Scientist: The target is an enamine/imine deaminase from Bacteroidota, or possibly one domain of it: MKRILFSLSALCLGCLIFSQNKNQNKIMDQTNKTSVTNKNPKTLFDPTPFAFSHATSAEGKGQYVFISGQSGGEDLKHSLSEDFRTQVKYSLKNLETVLAEYGAGVAEVLKITILIVDHDQEKLKIWTEEMHNTWKKNTFPASTLIPVPKLALDHMLIEVDAIAFIKK

The starting design is a 77-residue minibinder: NQEAKDRLRRVLEEADKRGLLDPEKLEKLRGVGEFAVEQGISEDLFKLIMNRYAKIAGLDEDKQAEFKEVVEEAAAQ

The two are predicted to dock like this:
Amino acid sequence: MKRILFSLSALCLGCLIFSQNKNQNKIMDQTNKTSVTNKNPKTLFDPTPFAFSHATSAEGKGQYVFISGQSGGEDLKHSLSEDFRTQVKYSLKNLETVLAEYGAGVAEVLKITILIVDHDQEKLKIWTEEMHNTWKKNTFPASTLIPVPKLALDHMLIEVDAIAFIKK
Amino acid sequence: NQEAKDRLRRVLEEADKRGLLDPEKLEKLRGVGEFAVEQGISEDLFKLIMNRYAKIAGLDEDKQAEFKEVVEEAAAQ
Repeated sequence: MKRILFSLSALCLGCLIFSQNKNQNKIMDQTNKTSVTNKNPKTLFDPTPFAFSHATSAEGKGQYVFISGQSGGEDLKHSLSEDFRTQVKYSLKNLETVLAEYGAGVAEVLKITILIVDHDQEKLKIWTEEMHNTWKKNTFPASTLIPVPKLALDHMLIEVDAIAFIKK
Repeated sequence: NQEAKDRLRRVLEEADKRGLLDPEKLEKLRGVGEFAVEQGISEDLFKLIMNRYAKIAGLDEDKQAEFKEVVEEAAAQ
């Protein structure tokens, strides 16, 4: 914008031009207010090798999606493998299937809750591997893993529920 | 336990000797490893955590493979 458009004081012209630019910057800033963040405070252990974040947050315009716990069901008959890793892979695939109905992927997941039947360190290792295979960008949801004696069906070994946020 | 501590020490020393990680990344690896030792995680889970750190730290595939050898050698001793 030219300050010399009028034979007026440069101070008056400068104030008007500055005000107009400020308004456009405010409009652009408003369109960028939606944010999603992951927080790992430096005073807590680093959770990223374990494929989770201490916290996630979302702010601004968007759609929250509350996703029922996904089992390792392989098909419309809910066939379940006896193998824990196979059920983990299918539970995450089923989560991705639900997310895809909203045009989303795992990057939009803010929080997961994982229920594992008779959890132990081998199952934690398997879960952690499959999380890293699925969240390839090393940005992970907040997570709570809960060992359980049984799930809704006797052959279910895992269930993964999730909350996602999709920016608009 | 002392075996877990010695394993971590061997990983850190060999990774440093090979120049796989800069000093800042080595210090972060130490922190992750000390957490794992303190929490009594299994040898198999320890190896996974160390190897995932290498990927998170930005090592390319060749260096990740070399780091995996370091972790396996440290566990075998």

How does it sit on the target?

Colleague: All structures and effects on binding described here are computed predictions, with no laboratory measurement behind them. The binder's Val32 and Phe35 in helix 2, with Ile49 and Ile56 in helix 3, cover a target loop carrying Phe45, Pro49 and Phe50. Helix 3 also lays Asp44, Leu45, Leu48 and Arg52 along a target helix, while the binder's connecting loop makes backbone hydrogen bonds to target Gln121.

Scientist: What happens with F35L and K55R? Binder Phe35 rests on target Phe45 and Phe50, and Lys55 grazes target Asn138.

Colleague: This variant is far inferior by the score. It has no reliable predicted placement, so its contacts are unknown. Losing an aromatic ring beside the target's phenylalanines is a plausible cause, though the mutations cannot be separated.

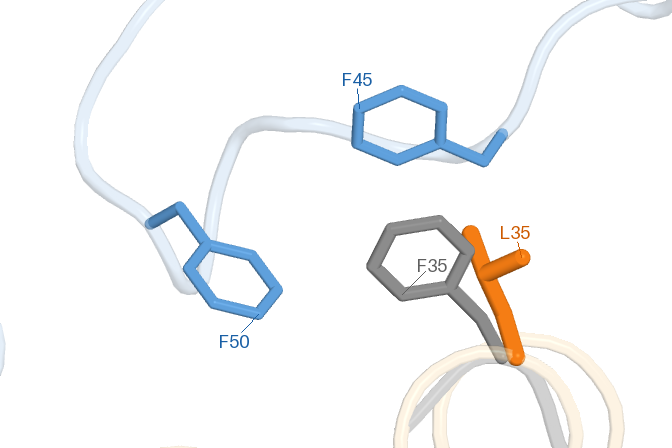
F35L is overlaid on the earlier pose beside target Phe45 and Phe50, with the old side chain gray, the new one orange and target residues blue. Only one of the repeated predictions is pictured each time, with dashes for its possible hydrogen bonds; the discussion ignores those that don't recur across predictions.

Scientist: And S42E with I49E? Ser42 makes a backbone hydrogen bond to target Gln121, and Ile49 lies against target Pro49 and Phe50.

Colleague: By the score, the pair is far inferior, again without a dependable pose. Burying glutamate against nonpolar rings would strip water from its charge, which may explain this, but S42E could contribute.

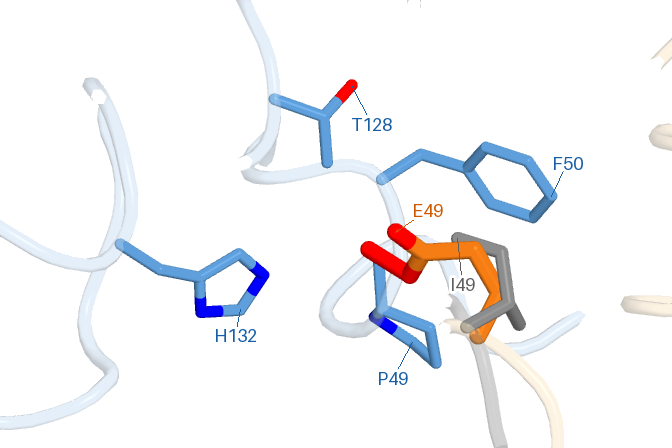
I49E is shown with target Pro49, Phe50, Thr128 and His132.

Scientist: What about R52A, where the helix 3 arginine leans on target His132?

Colleague: It is superior by the score and becomes the baseline, the design that further mutations build on. Ala52 keeps the His132 contact and adds target Pro49. A small, uncharged side chain probably fits between them more comfortably.

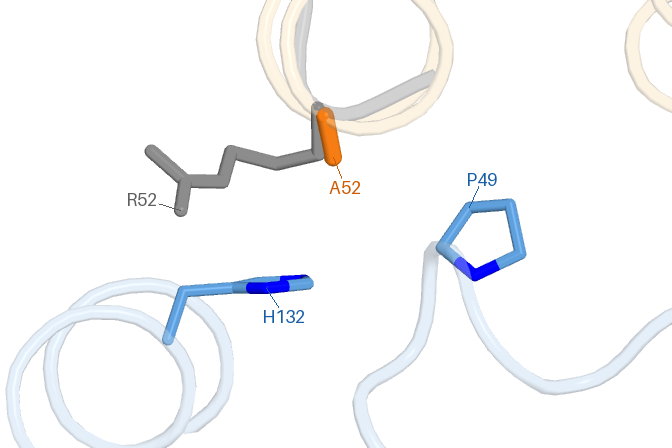
R52A is shown with target Pro49 and His132.

Scientist: How does P23A fare? That helix 2 proline has no lasting contact with the target.

Colleague: The variant is about level by the score, so the baseline stays. Alanine makes no steady contact either, consistent with a position outside the interface.

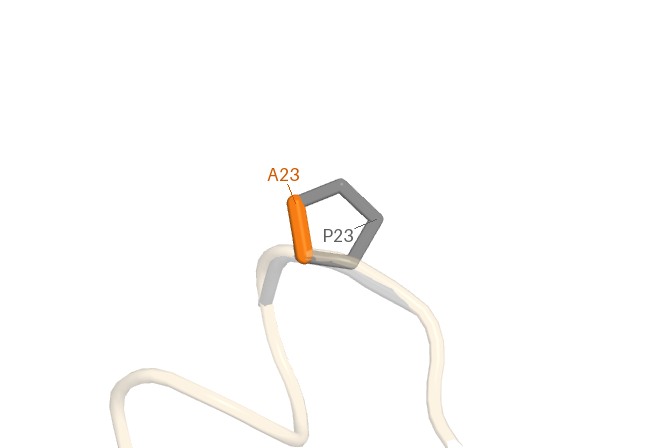
P23A is shown with no target residue near enough to draw.

Scientist: Suppose P23A comes with I41L, in the loop where Ile41 just brushes target Gln121.

Colleague: That combination is superior by the score, and both mutations enter the baseline. Leu41 reaches target Phe50, and binder Leu45 gains contact with Gln121, although Val32 loses target Asp46. Since P23A alone changes little, I41L probably supplies the gain, perhaps because leucine branches farther from the backbone and meets the ring more easily.

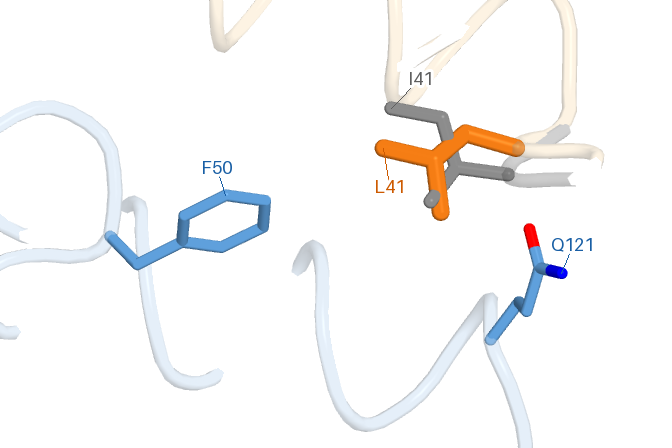
I41L is shown with target Phe50 and Gln121.

Scientist: Consider F35I, S42I, L48R and I56L together. Phe35 meets the target's phenylalanines and Ser42 its Gln121. Leu48 lies across target Lys125, Thr128 and Glu129, and Ile56 against target Thr48, Pro49 and Asn138.

Colleague: The result is far inferior by the score, and the binder's position is uncertain. Several packing surfaces change at once, so no single mutation can take the blame.

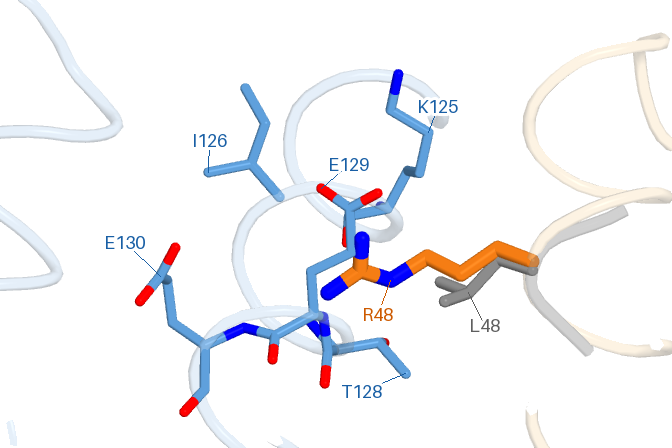
L48R is overlaid on the earlier pose near target Lys125, Thr128 and Glu129.

Scientist: What of L48K and I56V, replacing the same leucine on the target helix and isoleucine on the target loops?

Colleague: This too is far inferior by the score, with no trustworthy pose. Lysine might seem suited to target Glu129, but target Lys125 is also close. Leucine probably serves by packing against the carbon portions of those side chains, and the shorter valine may separately leave a gap.

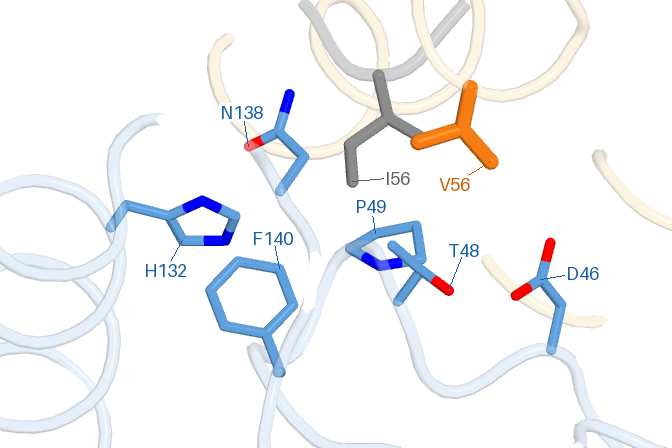
I56V is shown with nearby target residues including Thr48, Pro49 and Asn138.

Scientist: Take F35V, Q39T, L41T and I49V. Binder Phe35, Leu41 and Ile49 all touch target Phe50, while Gln39 in helix 2 skims target Gln121.

Colleague: By the score, it is far inferior to the baseline. Both valines keep their predecessors' partners, Thr39 makes a backbone hydrogen bond to Gln121, and binder Tyr53 meets target Pro49. However, Thr41 leaves Phe50 and only grazes Gln121, which binder Leu45 no longer packs against. The smaller side chains likely cover the nonpolar patch too thinly.

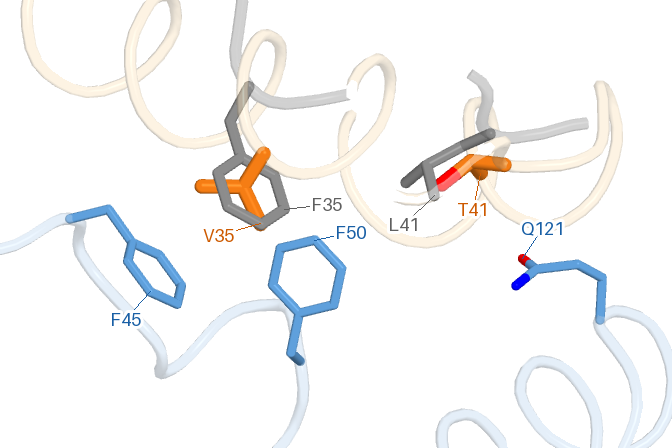
F35V and L41T are shown with target Phe45, Phe50 and Gln121.

Scientist: What about L21M, G31Q, S42N and Y53F? Of the old residues, only Ser42 has a steady contact, its backbone bond to target Gln121.

Colleague: This variant is superior by the score, and the baseline takes all four mutations. Asn42 keeps the bond and also packs against Gln121. Phe53 in helix 3 lightly touches target Pro49, which binder Ile56 loses. Met21 in a loop and Gln31 in helix 2 make no steady contact. Closer packing may help, as may replacing a flexible glycine within a helix, but neither effect is isolated.

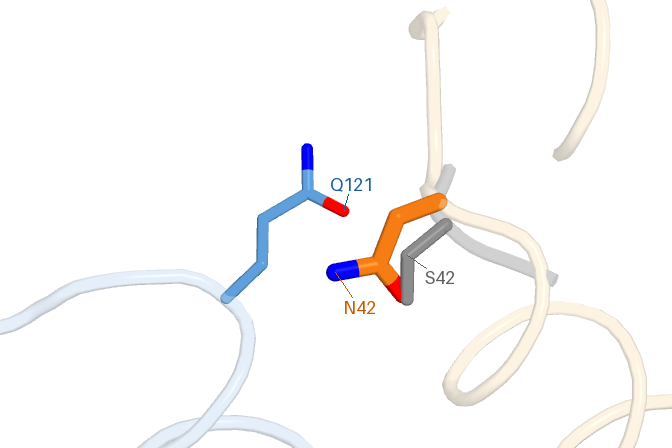
S42N is shown with target Gln121.

Scientist: How do F35Y and I49E do? Phe35 sits on target Phe45 and Phe50, and Ile49 on target Pro49 and Phe50.

Colleague: Together they are far inferior by the score. Both new residues keep the same partners, so the contacts alone don't explain it. The likely cost is putting a charge, and perhaps a hydroxyl, against a nonpolar surface.

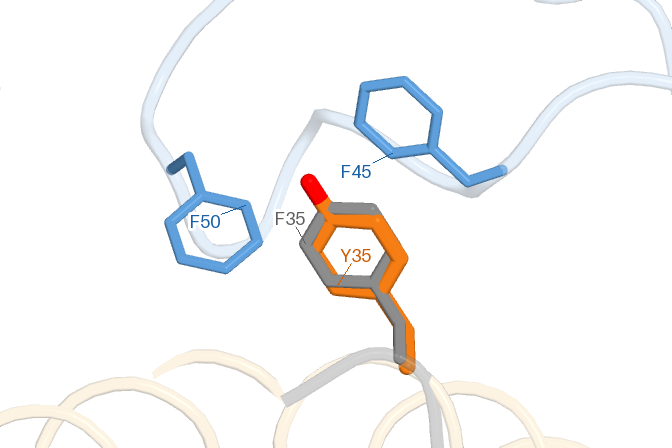
F35Y is shown with target Phe45 and Phe50.

Scientist: And F35Y with I49T, A52L and F53R? Phe35 and Ile49 cover that same patch, Ala52 touches target Pro49 and His132, and Phe53 brushes Pro49.

Colleague: That set is inferior by the score. Tyr35 and Leu52 keep their partners, while Thr49 holds target Phe50 but loses Pro49. Arg53 packs against Pro49 and forms a salt bridge with target Asp46. Binder Val32 regains Asp46, and Ile56 regains Pro49. Added polarity on the patch, or crowding by Leu52, may outweigh these gains.

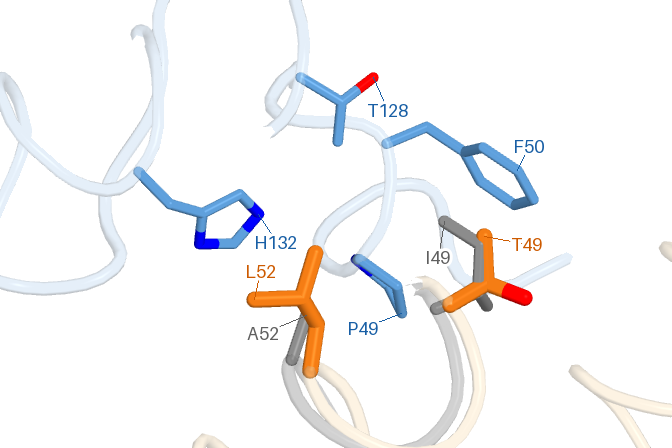
A52L and I49T are shown with target Pro49, Phe50, Thr128 and His132.

Scientist: What does K55I do? This helix 3 lysine makes only glancing contact with target His132, Lys136 and Asn138.

Colleague: By the score, the variant is inferior. Ile55 has no steady target contact, though binder Ile56 regains target Pro49. A flexible, polar side chain may suit this rim position better than a branched, nonpolar one.

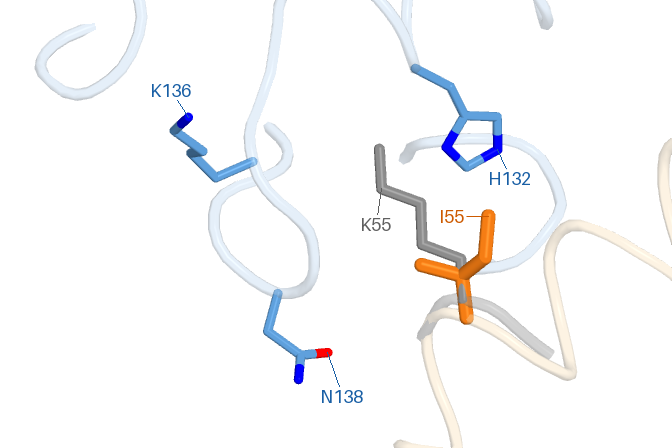
K55I is shown with target His132, Lys136 and Asn138.

Scientist: Consider G40A, D44S, L48I and I56F. Gly40 makes a backbone bond to target Gln121, and Asp44 touches target Lys125 near the like-charged Glu122. Leu48 spans target Lys125, Thr128 and Glu129, and Ile56 meets target Thr48 and Asn138.

Colleague: The combination is far inferior by the score. Ala40 keeps the bond, Ser44 keeps Lys125 without the charge conflict, and Phe56 adds target His132 and Phe140. Ile48, however, loses Thr128. That gap, strain in the loop or the bulk of Phe56 could each be responsible.

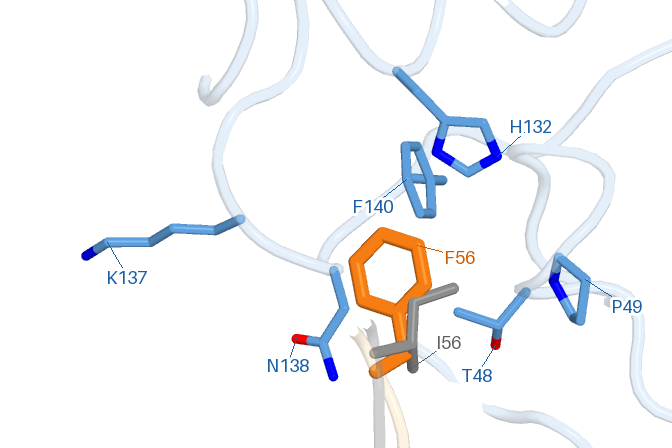
I56F is shown with target residues including Thr48, His132, Asn138 and Phe140.

Scientist: What about N42D and L45V? Asn42 bonds to and rests on target Gln121, while Leu45 touches target Gln121, Leu124 and Lys125.

Colleague: The pair is roughly equal by the score and is not carried forward. Asp42 preserves asparagine's contacts, while Val45 retains only Gln121. Leucine's longer reach seems dispensable, unless the mutations offset each other.

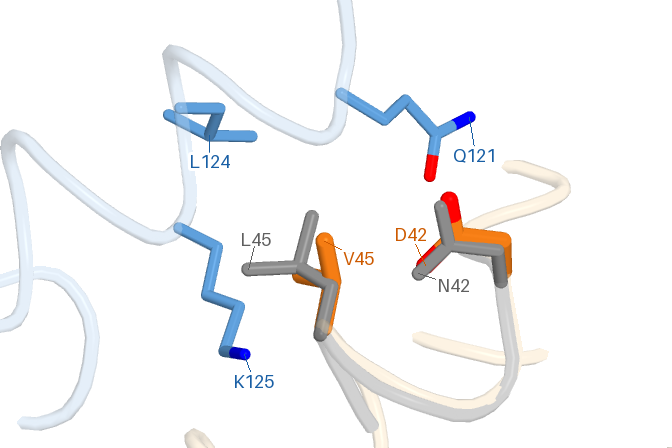
L45V and N42D are shown with target Gln121, Leu124 and Lys125.

Scientist: And L41F, where the loop leucine lies against target Phe50?

Colleague: Phenylalanine is inferior by the score. It still touches Phe50, so the contacts give no clear reason. Its larger, rigid ring may fit the space less well.

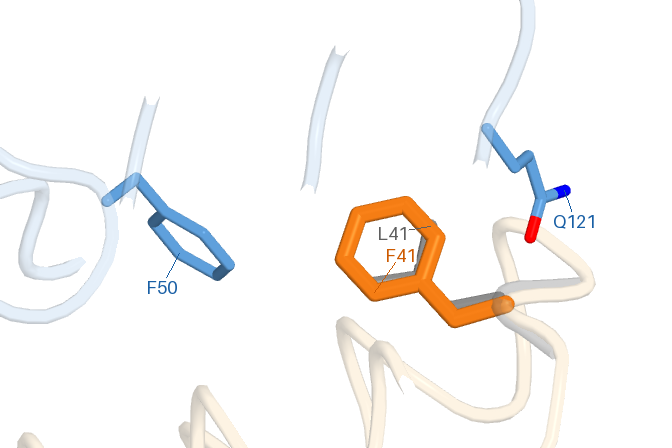
L41F is shown with target Phe50 and Gln121.

Scientist: How about G40M with L48I? Gly40 has its backbone bond to target Gln121, and Leu48 covers target Lys125, Thr128 and Glu129.

Colleague: Against the baseline, this is inferior by the score. Met40 keeps the bond, and Ile48 again loses Thr128. Leucine's shape probably matters, but both variants with L48I also replace Gly40, whose flexibility the loop may need.

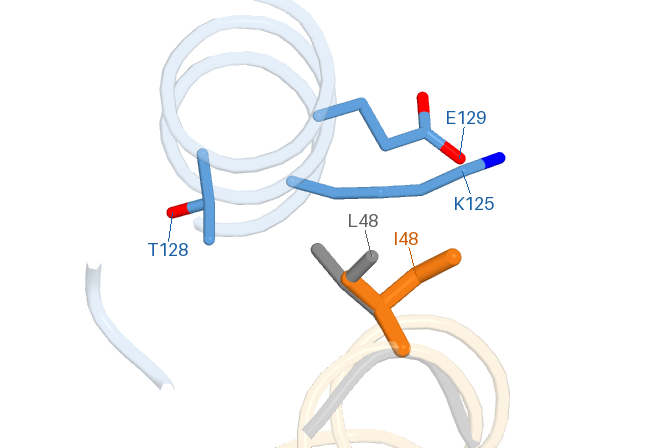
L48I is shown with target Lys125, Thr128 and Glu129.

Scientist: Which design is best overall?

Colleague: The one carrying L21M, P23A, G31Q, I41L, S42N, R52A and Y53F. It is far superior to the start by the score, and its interface is predicted with confidence. Its sequence is: NQEAKDRLRRVLEEADKRGLMDAEKLEKLRQVGEFAVEQGLNEDLFKLIMNAFAKIAGLDEDKQAEFKEVVEEAAAQ

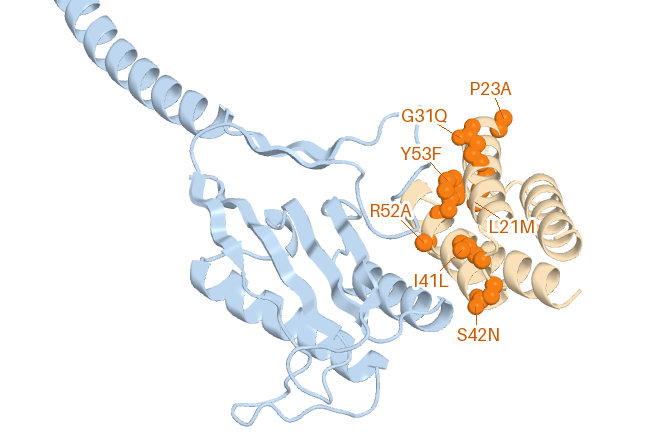
The final complex is shown with the target pale blue, the binder pale orange and side chains that differ from the start as orange spheres.

Scientist: So what does this target want from a binder?

Colleague: The predictions favor a close-fitting nonpolar cover for target Phe45, Pro49 and Phe50, made from binder Val32, Phe35, Leu41 and Ile49, with a small Ala52 between target Pro49 and His132. They also favor Leu48 across the target helix, Ile56 beside target Thr48 and Asn138, and Lys55 at the rim. The binder loop should keep its backbone bonds to target Gln121, with glycine at 40 and asparagine, or perhaps aspartate, at 42.

They argue against charged or polar residues at binder position 49, smaller or more polar ones at 35, positive charge or isoleucine at 48, phenylalanine at 41, arginine at 52 and isoleucine at 55. The evidence is cleanest at 41, 52 and 55, since the other positions change only in combination. Across these predictions, suitable shape and chemistry appear to matter more than extra contacts.